# Minibinder variants against a Thermoproteaceae histidine kinase

The site on this histidine kinase from Thermoproteaceae posed a mixed chemical problem. Its helices displayed aliphatic and methionine side chains among arginines and glutamates, so a binder had to cover a greasy surface while accommodating the charges around it.

Target sequence: MRIKELIKDGVISCKTTDPITCAVAKMYMNNVGSVLITDENEKPAGIFTERDLVRVVAEGINLDTPLVKVMSRKLITANASESIVSAAMKMIENNIRHLPVVEENRAIGMISIRDLVRALMTQELAYP

Starting minibinder, 91 residues: SHNEEVAPGVAKADHAGFISGLSLIAPEPIPAELHKRAGLIFFESEENRRAFFRLKRAVKEVDSDEEMEEVMRRFAADNAEAIQEAFRRAQ

Folding the sequences together gives this model.
Amino acid sequence: MRIKELIKDGVISCKTTDPITCAVAKMYMNNVGSVLITDENEKPAGIFTERDLVRVVAEGINLDTPLVKVMSRKLITANASESIVSAAMKMIENNIRHLPVVEENRAIGMISIRDLVRALMTQELAYP
Amino acid sequence: SHNEEVAPGVAKADHAGFISGLSLIAPEPIPAELHKRAGLIFFESEENRRAFFRLKRAVKEVDSDEEMEEVMRRFAADNAEAIQEAFRRAQ
């Protein structure tokens, strides 16, 4: 199974120039734990997660601050054609819980631990 | 209807994927090269195979990341000795 098959509708993202409140609003409205941050050309630039939000609030950072100043820049991505096992290994090896998916140099989605665990556990294999 | 027995030799995707799924939520992840072998060992036991199939059904109904992590952690806790033994033997 390829990870492209797990991609939900659309990409939930904010721009590097958008305030933290953009990411918070999208987390809330879409019930997601992370938001992809893209540059003006829709290329992946970073990620902003609930853990990042906890840090921002704890440090007293103003929520009008542009995401580029607070986002996680260590961005590990997967190609849409990679297997679900390859994607799981990337998440394990890099100690990450959210994996942006790229196709043709553009972000096409985000995969969570729930998506991967479900796919890894429920592949249709029957034994007599 | 009741009598399809799971064969001891589990398909590659099932036993490797099972260990990969456990490793995603583990505080100390298992080396990827051990996933297939640890899964094979875990599935030698009929009791362990039954526990796995209960887990497989349970994860289909899960609606959130938090619930998925709880389901997997509970399984890991309930089967800790069998999982740990499988990893010892896989090394």

All structures and effects on binding described here were computed by structure prediction, and none was measured in a laboratory. Each trial applied one or two swaps to the baseline, the best binder up to that point.

## The interface rim and the target's C-terminal segment

The first trial combined isoleucine 25 to proline with serine 64 to arginine, and it ranked lower than the start. Ile25, in binder helix 1, had grazed target Ile113, and loop residue Ser64 had grazed target Arg114. The variant could not be placed reliably. Proline may have distorted the helix, or the new arginine may have repelled the target's.

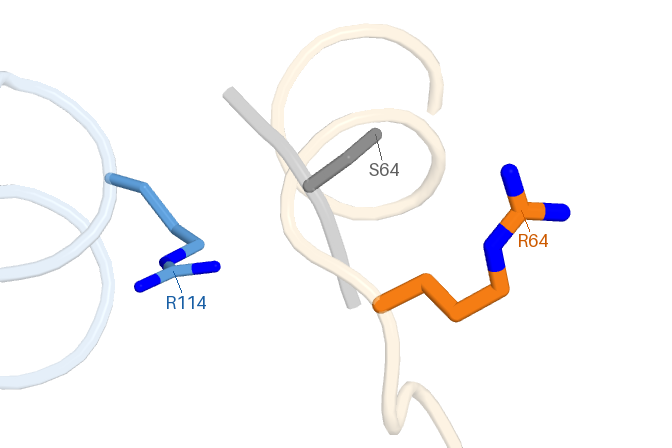
Serine 64 to arginine near target Arg114, overlaid on the earlier pose, with the old side chain gray, the new one orange and target residues blue. Throughout, dashed lines are the polar contacts of just the one model drawn; the text follows the consensus of the predictions, so the two can differ.

Glutamate 5 to aspartate with glycine 21 to aspartate underperformed in silico. Loop residue Glu5 had no lasting contact, whereas Gly21 in helix 1 lay close to target Val117, Leu120 and Met121. No dependable binding mode emerged, possibly because a carboxylate was costly to bury there.

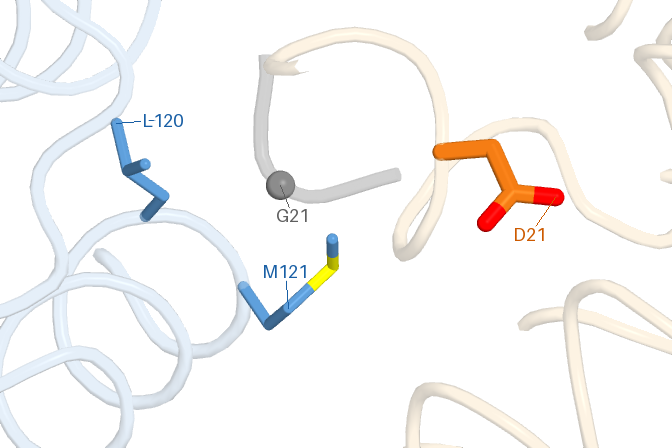
Glycine 21 to aspartate near target Leu120 and Met121, overlaid on the earlier pose.

Aspartate 14 to leucine was predicted to be damaging. This helix 1 residue had only brushed target Gln123 and Leu125, and those contacts did not explain why the binder's placement became uncertain.

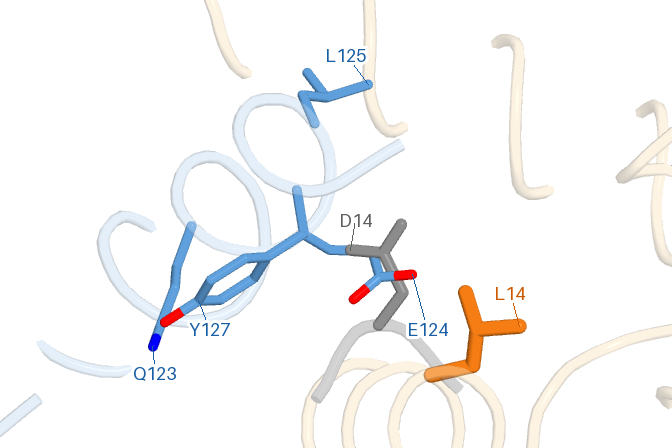
Aspartate 14 to leucine with target Gln123, Glu124, Leu125 and Tyr127.

With lysine 56 to leucine, predicted binding was weaker. From helix 3, Lys56 had rested against target Met121 and Thr122 and hydrogen-bonded to the backbone of Gln123. Leucine's side chain could not donate that bond, a plausible reason why no convincing complex was modelled.

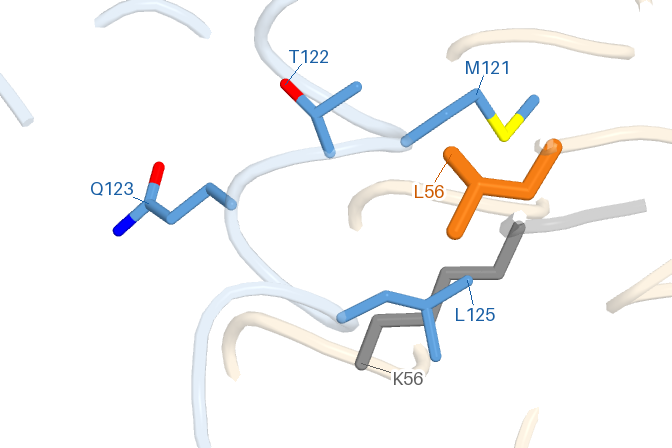
Lysine 56 to leucine with target Met121, Thr122, Gln123 and Leu125.

Aspartate 65 to glutamine ranked lower. Asp65 in helix 4 had hydrogen-bonded to target Ser112 and the backbone of Arg114. The longer, neutral amide may have fitted that geometry poorly, although the resulting model was too uncertain to tell.

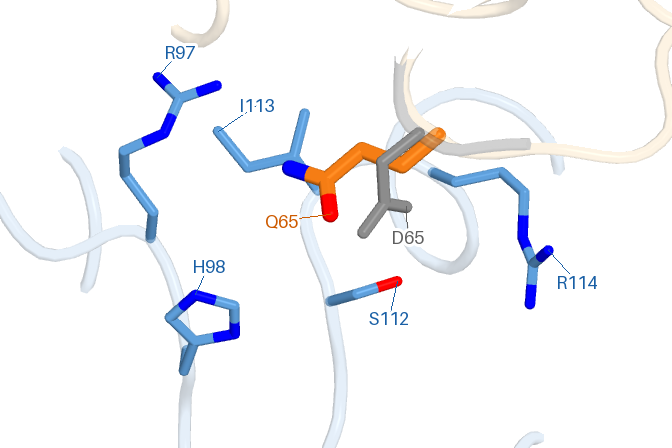
Aspartate 65 to glutamine near target Arg97, Ser112 and Arg114, overlaid on the earlier pose.

Two loop swaps, proline 29 to isoleucine and valine 62 to tyrosine, together underperformed in silico. Pro29 had leaned on target Ile92, and the Val62 backbone had hydrogen-bonded to target Arg118. The variant found no clear orientation, perhaps because its loops changed shape.

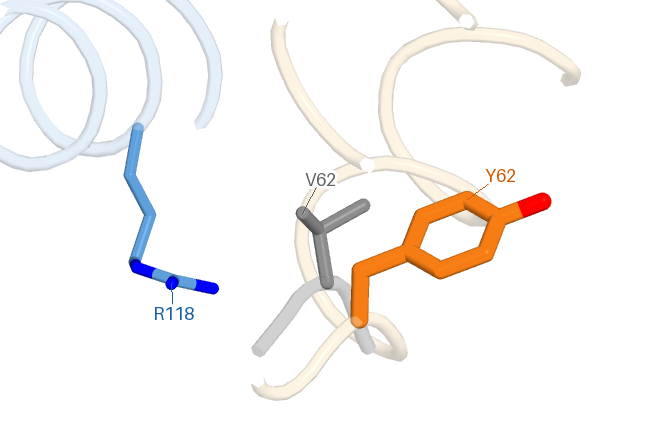
Valine 62 to tyrosine near target Arg118, overlaid on the earlier pose.

Aspartate 14 to methionine with lysine 60 to tyrosine gave weaker predicted binding. Asp14 had skimmed target Gln123 and Leu125, and Lys60 in helix 3 had lain against target Thr122. The new complex was unreliable and the swaps' effects could not be separated. The starting design remained the baseline.

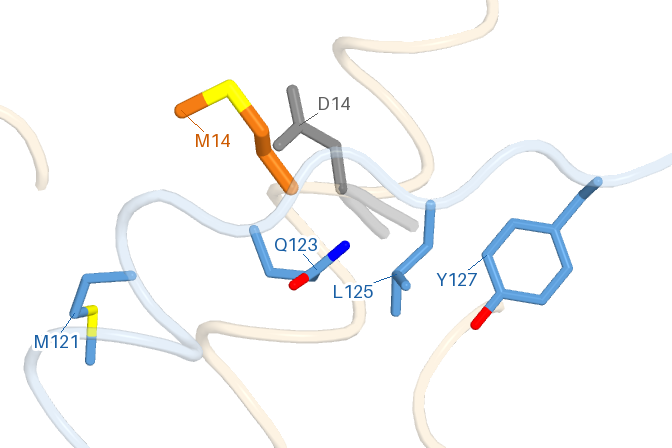
Aspartate 14 to methionine with target Met121, Gln123, Leu125 and Tyr127.

## The face between the target's helices

Serine 20 to leucine ranked far higher and became the baseline. Ser20 in helix 1 had made only glancing contact with target Met89, Ile92 and Leu120. Leu20 nestled among target Ala88, Met91, Ile92, Ile113, Leu116 and Val117, probably burying nonpolar surface that a small hydroxyl side chain could not cover.

The binder also shifted. Its Ala16 met target Leu120, its Ile19 met target Ile92, and its Ser23 traded contact with Ile92 for a backbone hydrogen bond to target Arg97. Binder Phe18 and Leu24 lost their packing against target Met121 and Ala88, respectively.

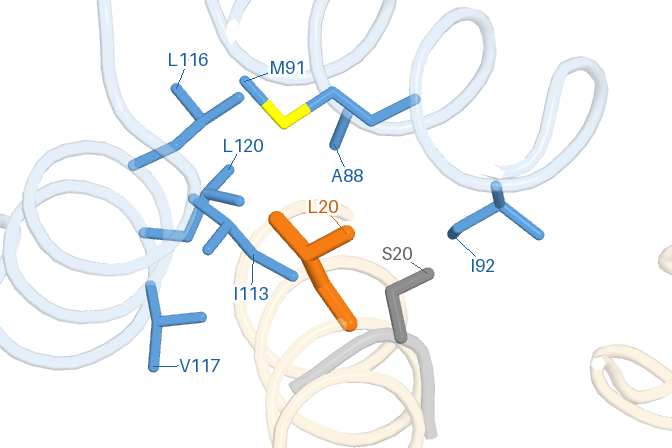
Serine 20 to leucine among target Ala88, Met91, Ile92, Ile113, Leu116 and Val117, with the old binder overlaid on the new pose.

Methionine 72 to arginine was predicted to be severely damaging. In the shifted pose, Met72 of helix 4 only grazed target Met121, yet its replacement left the docking unresolved. A positive charge may have been unwelcome near target Val117 and Arg114.

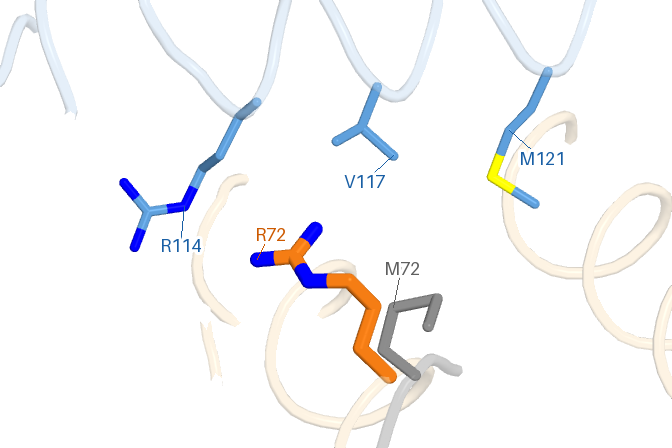
Methionine 72 to arginine with target Arg114, Val117 and Met121.

Aspartate 14 to glycine ranked far lower. Faint contact with target Leu120 and Met121 dwindled to Leu120 alone, and the binder moved. Its Glu69 gained a salt bridge to target Arg97, but its Ser23 lost the hydrogen bond there and its Lys36 lost a salt bridge to target Glu93. Since every variant replacing Asp14 fared worse, this residue may have helped position helix 1.

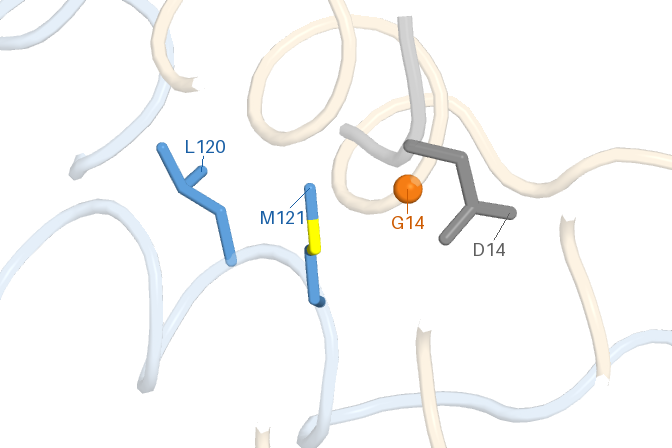
Aspartate 14 to glycine with target Leu120 and Met121.

## The binder's N-terminal loop and flanking helices

Histidine 2 to glutamate outperformed the baseline in silico and was carried forward. His2 had no stable partner, whereas Glu2 hydrogen-bonded to target Gln123 and the backbone of target Met1 while lying against Val85. Binder Asn3 also reached target Ala126. The carboxylate, a good hydrogen-bond acceptor, may have tethered this loop.

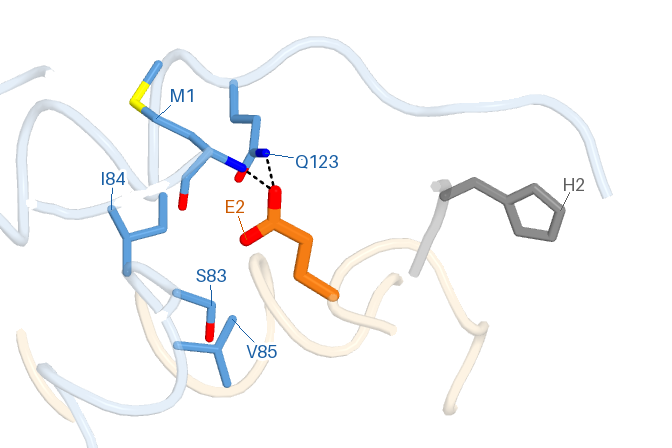
Histidine 2 to glutamate near target Met1, Val85 and Gln123, with the old binder overlaid on the new pose.

For proline 29 to glutamine with methionine 68 to tyrosine, predicted binding was much weaker. Pro29 had sat against target Asn95, which Gln29 scarcely reached. Met68 in helix 4 had spanned target Arg114, Val117 and Arg118, while Tyr68 kept only Arg118. A rigid ring may have followed this surface less well than flexible methionine, but either swap could have been responsible.

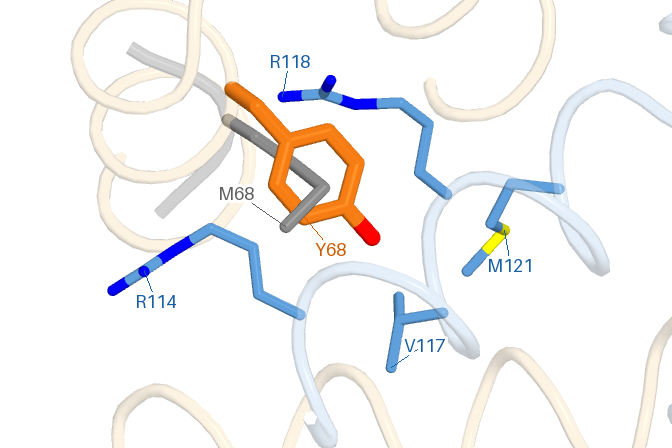
Methionine 68 to tyrosine with target Arg114, Val117, Arg118 and Met121.

Histidine 35 to leucine was predicted to be tolerated, ranking about level, and the baseline stood. His35 in helix 2 had made no persistent contact, while Leu35 met target Ile92. Binder Glu2, Ala16 and Lys36 gained packing with target Met1, Val85 and Met89, respectively, but binder Asn3 lost target Ala126. The added contacts brought no clear benefit.

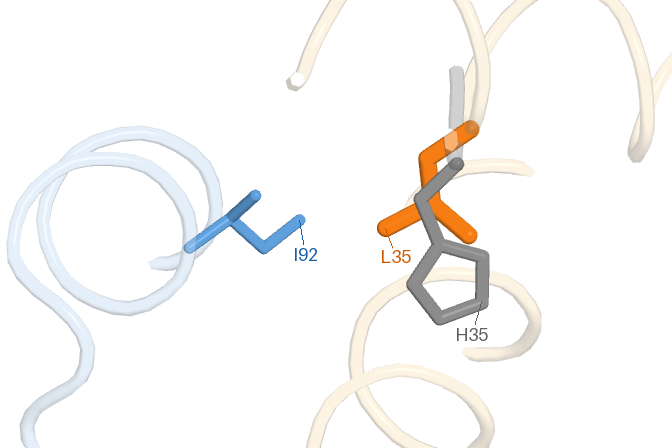
Histidine 35 to leucine with target Ile92.

## Binder helices 1 to 3

Alanine 13 to valine with leucine 55 to tryptophan greatly underperformed in silico. Ala13 in helix 1 had lightly touched target Val85, Leu120 and Gln123, and Leu55 in helix 3 had pressed against target Met121. Both swaps added bulk, so crowding may explain why no trustworthy pose emerged.

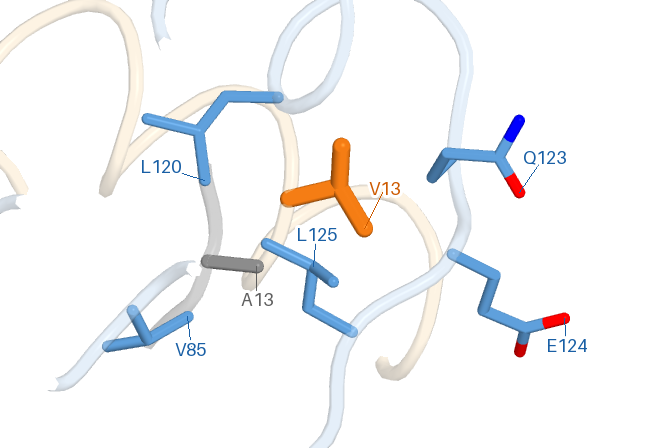
Alanine 13 to valine with target Val85, Leu120 and Gln123.

Isoleucine 19 to phenylalanine with leucine 24 to tryptophan, both in helix 1, ranked far lower. Phe19 kept target Ile92 and added Met89. Trp24 preserved leucine's contacts with target Ile113 and Arg114 and its backbone hydrogen bond to Arg97. Only the contact of binder Asn3 with target Ala126 disappeared, leaving the large drop mostly unexplained.

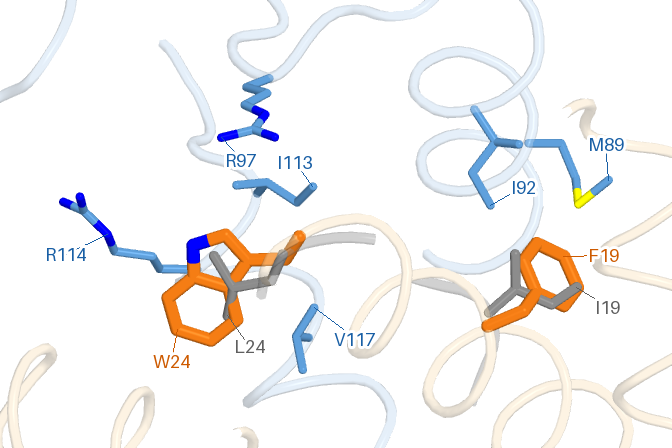
Isoleucine 19 to phenylalanine and leucine 24 to tryptophan with target Met89, Ile92, Arg97, Ile113 and Arg114.

Alanine 16 to glycine with leucine 20 to glycine was predicted to be highly damaging. The swaps removed the side chains that had met target Leu120 and filled the space around target Ile92 and Val117, and the binder no longer docked convincingly. Lost burial and a floppier helix 1 were both plausible causes.

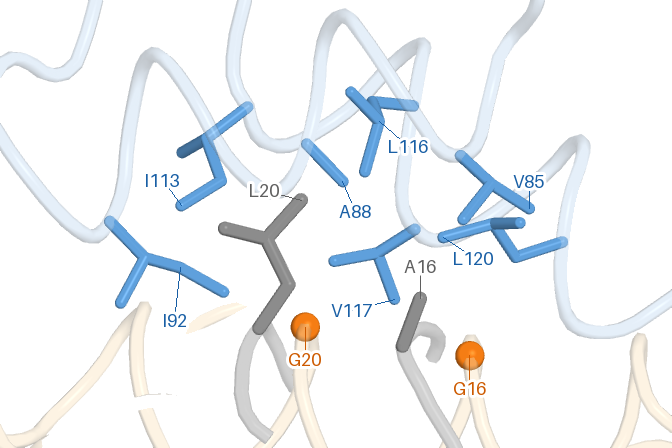
Alanine 16 to glycine and leucine 20 to glycine with target Val85, Ala88, Ile92, Val117 and Leu120.

Histidine 35 to leucine with leucine 55 to valine was predicted to be advantageous, and both were kept. Leu35 again reached target Ile92, while Val55 reduced leucine's packing against target Met121 to a light touch. Binder Ala16, Ile19 and Glu69 gained contact with target Val85, Met89 and Arg114, respectively. Because Leu35 alone had been neutral, the gain pointed to Val55, by itself or in concert with Leu35. The smaller side chain may have let the helices settle more closely.

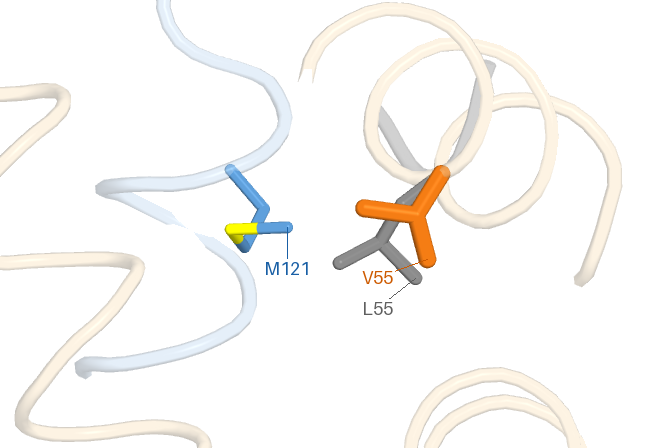
Leucine 55 to valine with target Met121.

## The whole interface

The best design carried Glu2, Leu20, Leu35 and Val55. It ranked far higher than the start, and its interface was predicted with confidence.

Final sequence: SENEEVAPGVAKADHAGFILGLSLIAPEPIPAELLKRAGLIFFESEENRRAFFRVKRAVKEVDSDEEMEEVMRRFAADNAEAIQEAFRRAQ

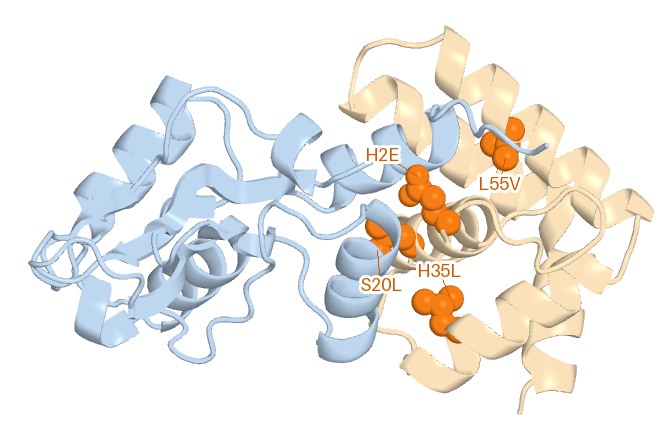
The final complex, with the target pale blue, the binder pale orange and side chains differing from the start as orange spheres.

The predictions favored an aliphatic anchor, leucine at binder position 20, between the target helices bearing Ile92 and Val117. Binder Ala16, Ile19, Leu24 and Leu35 extended the nonpolar cover. Flexible Met68 lay across target Val117 and its neighbouring arginines, and compact Val55 suited the space beside target Met121 when paired with Leu35.

At the rim, the favored design offered polar partners: a hydrogen-bond acceptor at position 2, Lys36 for target Glu93, Asp65 and Glu69 for target Arg118 and Arg114, and the backbone of positions 23 and 24 for target Arg97. The predictions argued against replacing binder Asp14, Lys56 or Asp65, or putting arginine at position 72. Less certainly, because the swaps came in pairs, they also disfavored new aromatic bulk at the interface and glycine, proline or buried charge introduced along the contact face of helix 1.